Designing a nanobody against a Polyporales beta-glucuronidase C-terminal domain-containing protein

The target, a beta-glucuronidase C-terminal domain-containing protein from Polyporales: MAPLLILPNPRTVMASYYGGILVNNFIGSSGSAEIVELTIPDDNVSGYAAFEGNVLKRAVFINMHAWLLSSTGTRPFVHIDLLSTFSSKTASAKRLIINHADDTQNLTFAGQSFETSDARPTGKISQETIDLTKGLDIRSTEAVLLSF

The starting nanobody, numbered sequentially along its chain: QVQLQESGGGLVQAGGSLRLSCAASGRTYGYNFTGWFRQAPGKEREFVAAINTNGTYIKYVDSVKGRFTISRDNSKNTVYLEMNSLKPEDTAVYYCGAGWLVGSPVNTPSYYKYWGQGTQVTVSS

All structures and binding effects described here are computed predictions, not laboratory measurements.

Q: In round 1, what does Tyr111Phe do in the binder's CDR3?

A: It is predicted to be harmless, and the baseline stays. Both rings rest against target Thr39 and Pro41, with Phe adding a backbone hydrogen bond to Thr39. The hydroxyl seems dispensable.

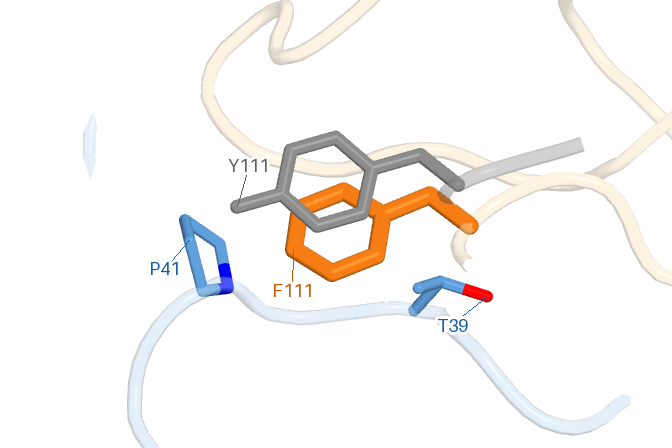
Tyr111Phe beside target Thr39 and Pro41, with the old side chain gray, the new one orange and target residues blue. Throughout, dashed lines are the polar contacts of just the one model drawn; the text goes by what most predictions agree on, which may be fewer bonds.

Q: Round 2 tries Leu101Thr + Val102Lys in CDR3. What follows?

A: The pair is expected to hurt badly and is dropped. No reliable binding pose emerges. Leu101 only grazes the target, whereas Val102 nestles against target Leu38, Ile40, Phe61 and Thr85 and pairs backbones with Thr39. A charge in that largely nonpolar patch is the likelier culprit, though neither mutation is tested alone.

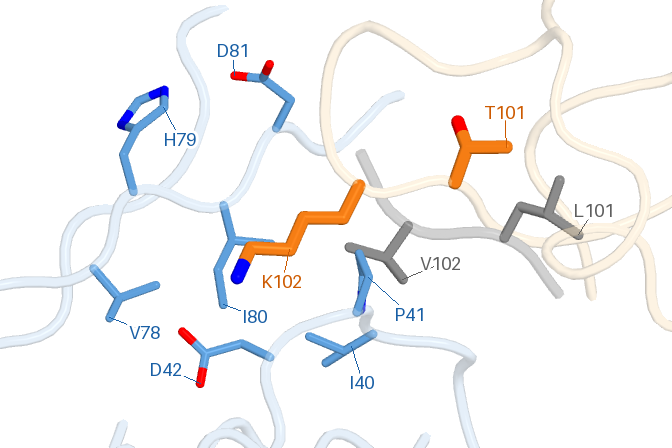
Leu101Thr + Val102Lys near target Ile40, Pro41, Ile80 and Asp81.

Q: How does Leu101Ile + Ser104Arg, also in CDR3, fare in round 3?

A: It is predicted to be helpful and becomes the baseline. Ile101 remains peripheral. Where Ser104 had no lasting contact, Arg forms a salt bridge with target Asp81 and lies against Leu83 and Ser84. Binder Val102 and Gly103 also gain contacts. Arginine's reach may explain the gain, but its effect is not isolated.

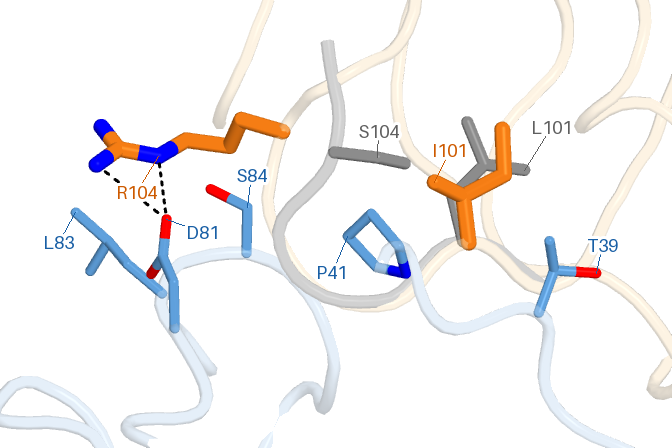
Leu101Ile + Ser104Arg with target Thr39, Asp81, Leu83 and Ser84.

Q: What comes of round 4's Asn54Thr + Ile101Leu, in CDR2 and CDR3?

A: Predicted binding is about unchanged, so the baseline stands. Binder position 54 loses a faint touch on target Ser87, and 101 still skims Thr39 and Thr85. New hydrogen bonds elsewhere may offset the loss of Arg104's salt bridge and binder Tyr57's contact with target Ser84.

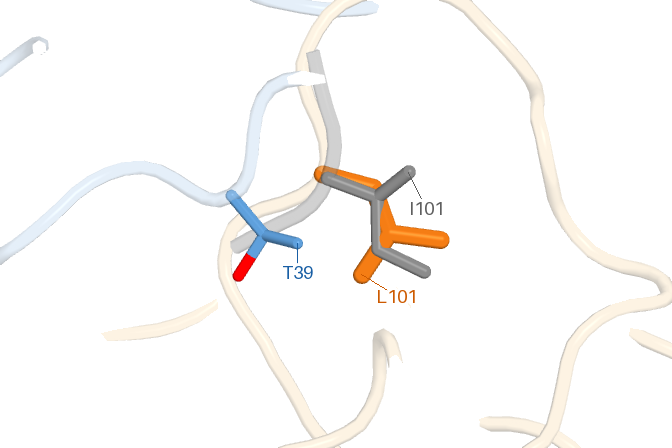
Ile101Leu beside target Thr39.

Q: Round 5 combines Asn32His + Arg104Trp, in CDR1 and CDR3. What is the effect?

A: It is predicted to be very harmful and is discarded. The model cannot place the binder with confidence. Asn32 had hydrogen-bonded to the backbone of target Thr85, and Arg104 had paired with Asp81. Either new ring might fit these polar partners poorly.

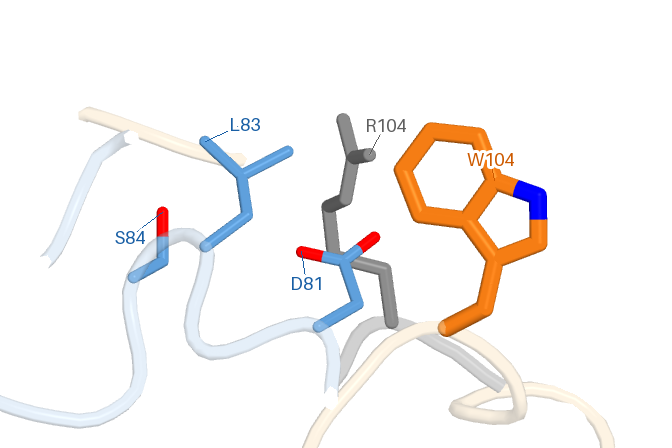
Arg104Trp near target Asp81, Leu83 and Ser84.

Q: What happens with CDR3's Trp100His in round 6?

A: It is expected to hurt, so Trp stays. His keeps the backbone bond to target Thr39 and touches Val36 and Leu38, but loses Phe51 and Phe86. Its smaller, more polar ring probably suits this hydrophobic pocket less well.

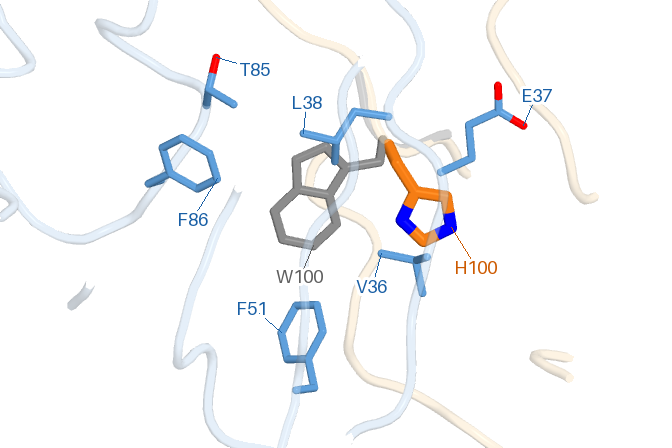
Trp100His among target Val36, Leu38, Phe51 and Phe86.

Q: How does Gly30Ala in CDR1 do in round 7?

A: It is expected to help and joins the baseline. Gly hardly reaches target Val36, while Ala sits against it. Binder Tyr29 also gains contact with target Glu34, and binder Asn52 bonds to the backbone of Ser84. The methyl plausibly fills a small gap and steadies the loop.

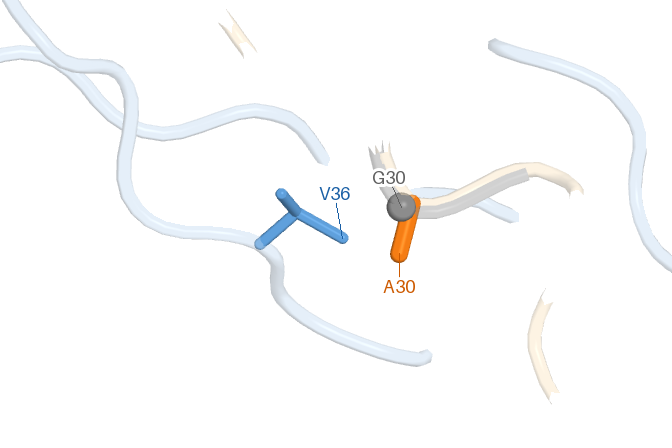
Gly30Ala beside target Val36.

Q: Round 8 brings Arg27Thr + Phe33Val to CDR1. What results?

A: The pair is predicted to be severely harmful and is set aside. No trustworthy pose remains. Arg27 had hydrogen-bonded to the backbone of target Ile35, and Phe33 had brushed Ser84. Thr may be too short for that bond, or Val may support the loop poorly.

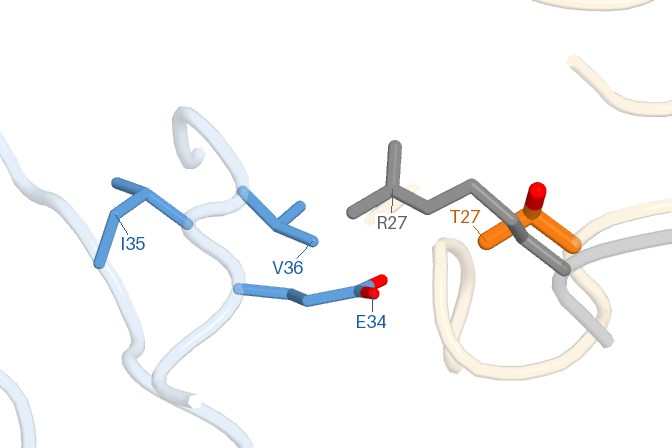
Arg27Thr near target Glu34, Ile35 and Val36.

Q: What does Val102Leu + Gly103Phe do to CDR3 in round 9?

A: It is expected to hurt greatly, and the baseline holds. The binder shifts. Leu102 touches target Leu38, Phe61 and Phe86, and Phe103 meets Ile40, Pro41 and Ile80, but these positions lose their backbone bonds to Thr39, Asp81 and Thr85. The added bulk apparently displaces a closely fitted loop.

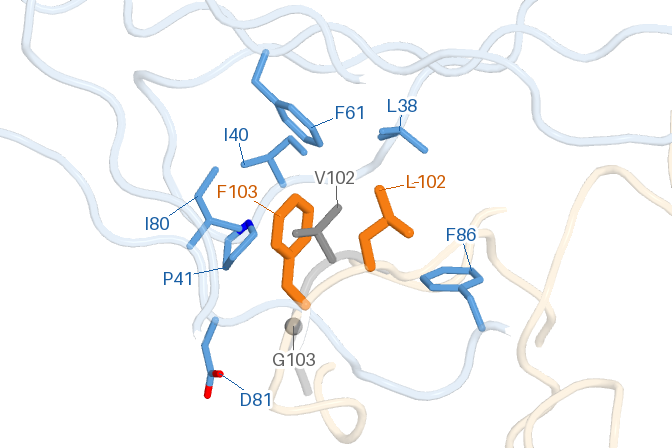
Val102Leu + Gly103Phe among target Leu38, Ile40, Phe61, Ile80 and Asp81.

Q: In round 10, what of Asn52Ser + Pro105Leu, in CDR2 and CDR3?

A: It is predicted to be harmless, without displacing the baseline. Ser52 loses the bond to target Ser84's backbone, while Leu105 covers target Pro41 as the proline did. Neither original side chain appears essential.

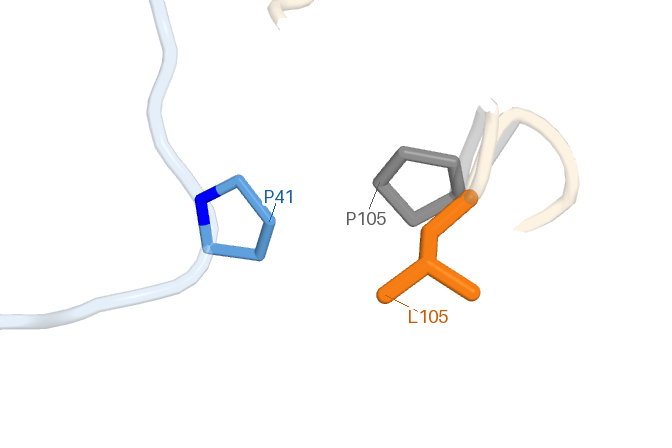
Pro105Leu beside target Pro41.

Q: Round 11 pairs Thr56Asp + Trp100Phe, in CDR2 and CDR3. How does it fare?

A: It is expected to help, and both mutations carry forward. Asp56 comes just within reach of target Ser84. Phe100 keeps Trp's contacts with Leu38, Phe51 and Phe86 and its backbone bond to Thr39, and picks up Val36. Binder Arg104 trades its salt bridge for a hydrogen bond to Ser84. Unlike His, Phe is wholly nonpolar, which may suit the pocket, though Asp56 could share the credit.

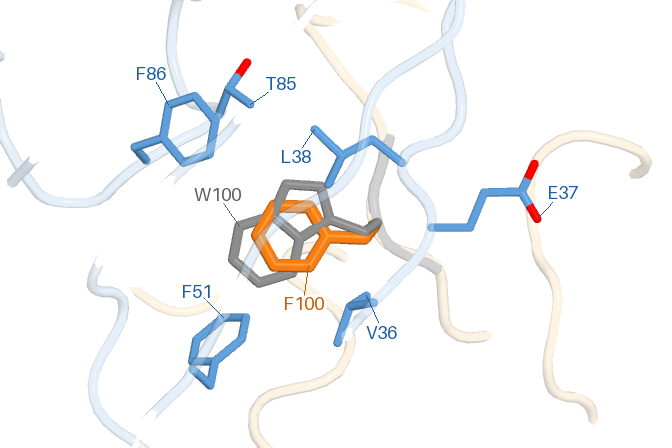
Trp100Phe among target Val36, Leu38, Phe51 and Phe86.

Q: What does Asn52Gly + Tyr57Trp in CDR2 bring in round 12?

A: Little change is predicted, and the baseline remains. Gly52 gives up a marginal contact with target Ser84, and Trp57 touches that serine more lightly than Tyr does. Another large aromatic seems acceptable here.

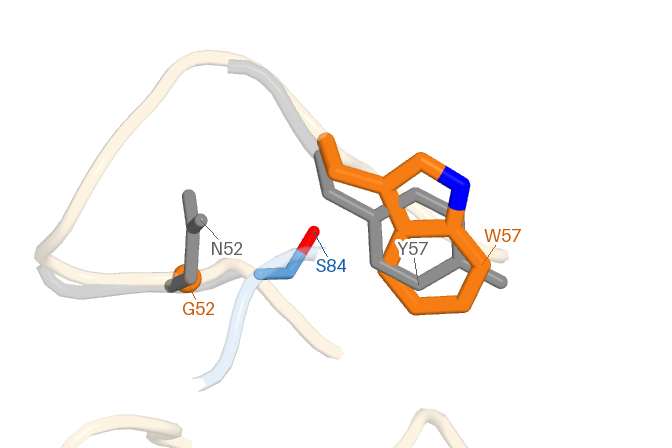
Asn52Gly + Tyr57Trp near target Ser84.

Q: What is the effect of CDR3's Asn107Asp in round 13?

A: It is predicted to be harmless and is not adopted. Neither side chain engages the target steadily, so the charge probably has little to act on.

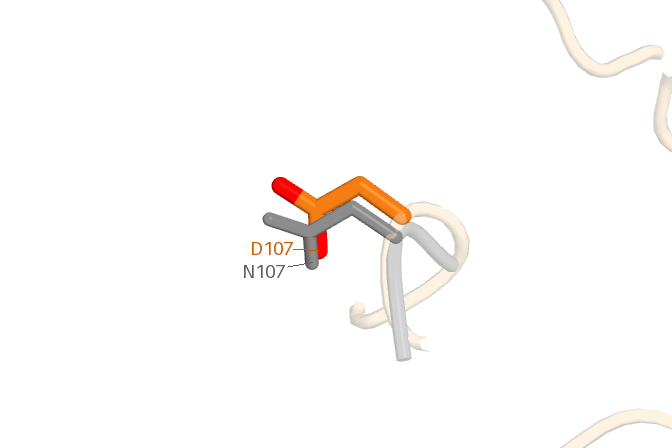
Asn107Asp, with no target residue close enough to draw.

Q: And Asn54Asp in the binder's CDR2, in round 14?

A: It is expected to be neutral, leaving the baseline in place. Asp keeps the contact with target Ser87 and adds a hydrogen bond, perhaps worth little because water competes for such polar groups.

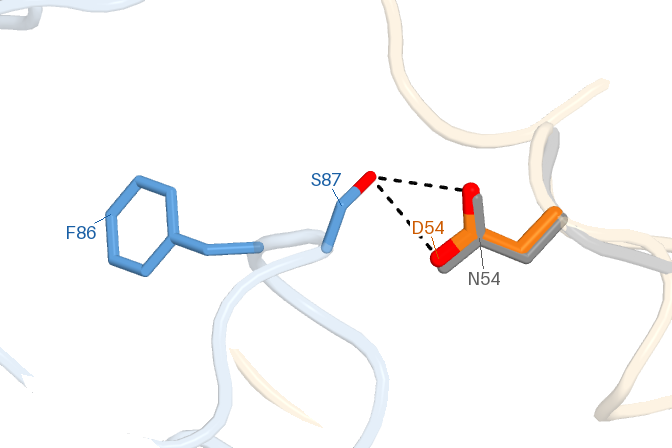
Asn54Asp beside target Phe86 and Ser87.

Q: How does CDR2's Tyr57Asn come out in round 15?

A: It is predicted to be strongly harmful, so Tyr stays. Asn still touches target Ser84 and even hydrogen-bonds to it. Binder Arg104 regains Asp81 but loses Leu83 and its bond to Ser84. These contacts hardly explain so large a drop. Since Trp is tolerated, a big ring may support the neighboring loops.

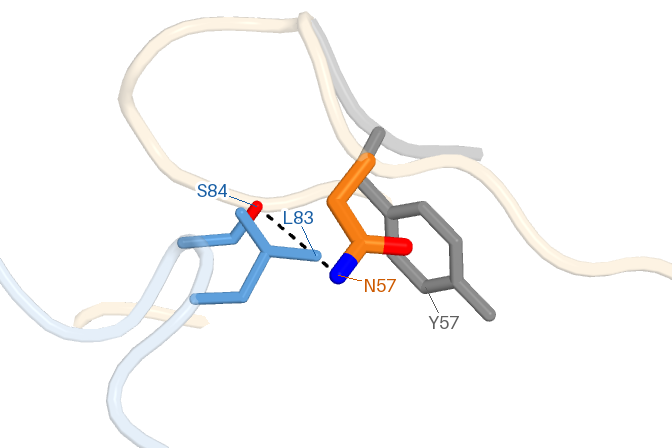
Tyr57Asn near target Leu83 and Ser84.

Q: What does Phe33Tyr do in CDR1 in round 16?

A: It is predicted to be harmless, and the baseline is kept. Phe rests on target Ser84, whereas Tyr only skims Leu83 and Ser84. The hydroxyl seems to be accommodated without benefit.

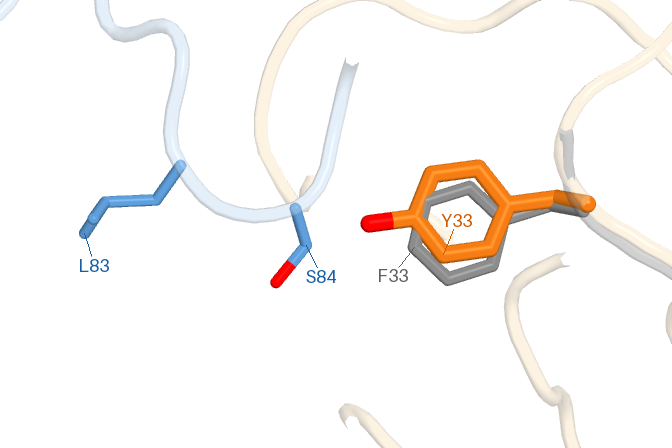
Phe33Tyr near target Leu83 and Ser84.

Q: Round 17 tests Ile101Leu + Gly103Leu in CDR3. What happens?

A: The pair is expected to hurt sharply and is dropped. Leu101 stays peripheral. Leu103 touches target Pro41, Ile80 and Asp81 but forfeits glycine's backbone bonds to Asp81 and Thr85. Leu101 is tolerated in earlier designs, so this result, like round 9, suggests that 103 has no room for a bulky side chain.

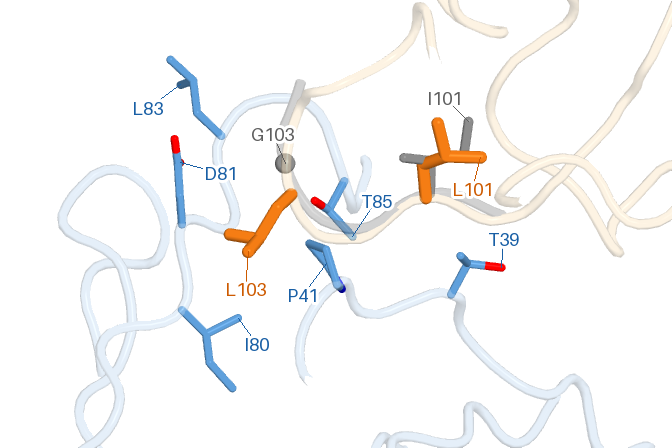
Ile101Leu + Gly103Leu near target Thr39, Pro41, Ile80, Asp81 and Thr85.

The best design comes from round 11 and carries Gly30Ala + Thr56Asp + Trp100Phe + Leu101Ile + Ser104Arg. It has a confidently modelled interface and is predicted to bind far better than the start.

Its sequence: QVQLQESGGGLVQAGGSLRLSCAASGRTYAYNFTGWFRQAPGKEREFVAAINTNGDYIKYVDSVKGRFTISRDNSKNTVYLEMNSLKPEDTAVYYCGAGFIVGRPVNTPSYYKYWGQGTQVTVSS

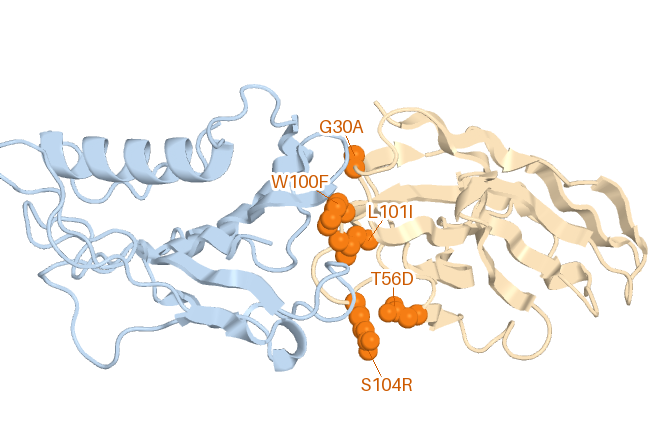
The final complex, with the target pale blue, the binder pale orange and side chains that differ from the start as orange spheres.

The predictions favor a binder anchored by CDR3. Position 100 suits a hydrophobic aromatic against target Val36, Leu38, Phe51 and Phe86. A compact Val102 fits against Leu38, Ile40 and Phe61, while Gly103 appears to let the loop's backbone bond to Asp81 and Thr85 alongside its pairing with Thr39. Arg104 is favored near Leu83 and Ser84, though its salt bridge seems optional.

Around this core, the models favor Ala30 against target Val36 and aromatic rings at binder positions 33, 57 and 111. Binder Arg27 and Asn32, which bond to the target's backbone, are best kept, although each is changed only alongside another mutation. Binder positions 52, 54, 105 and 107 tolerate the substitutions tried. The predictions argue against His100, Asn57, charge at 102 and added bulk at 102 and 103, especially where new side-chain contacts come at the cost of backbone hydrogen bonds.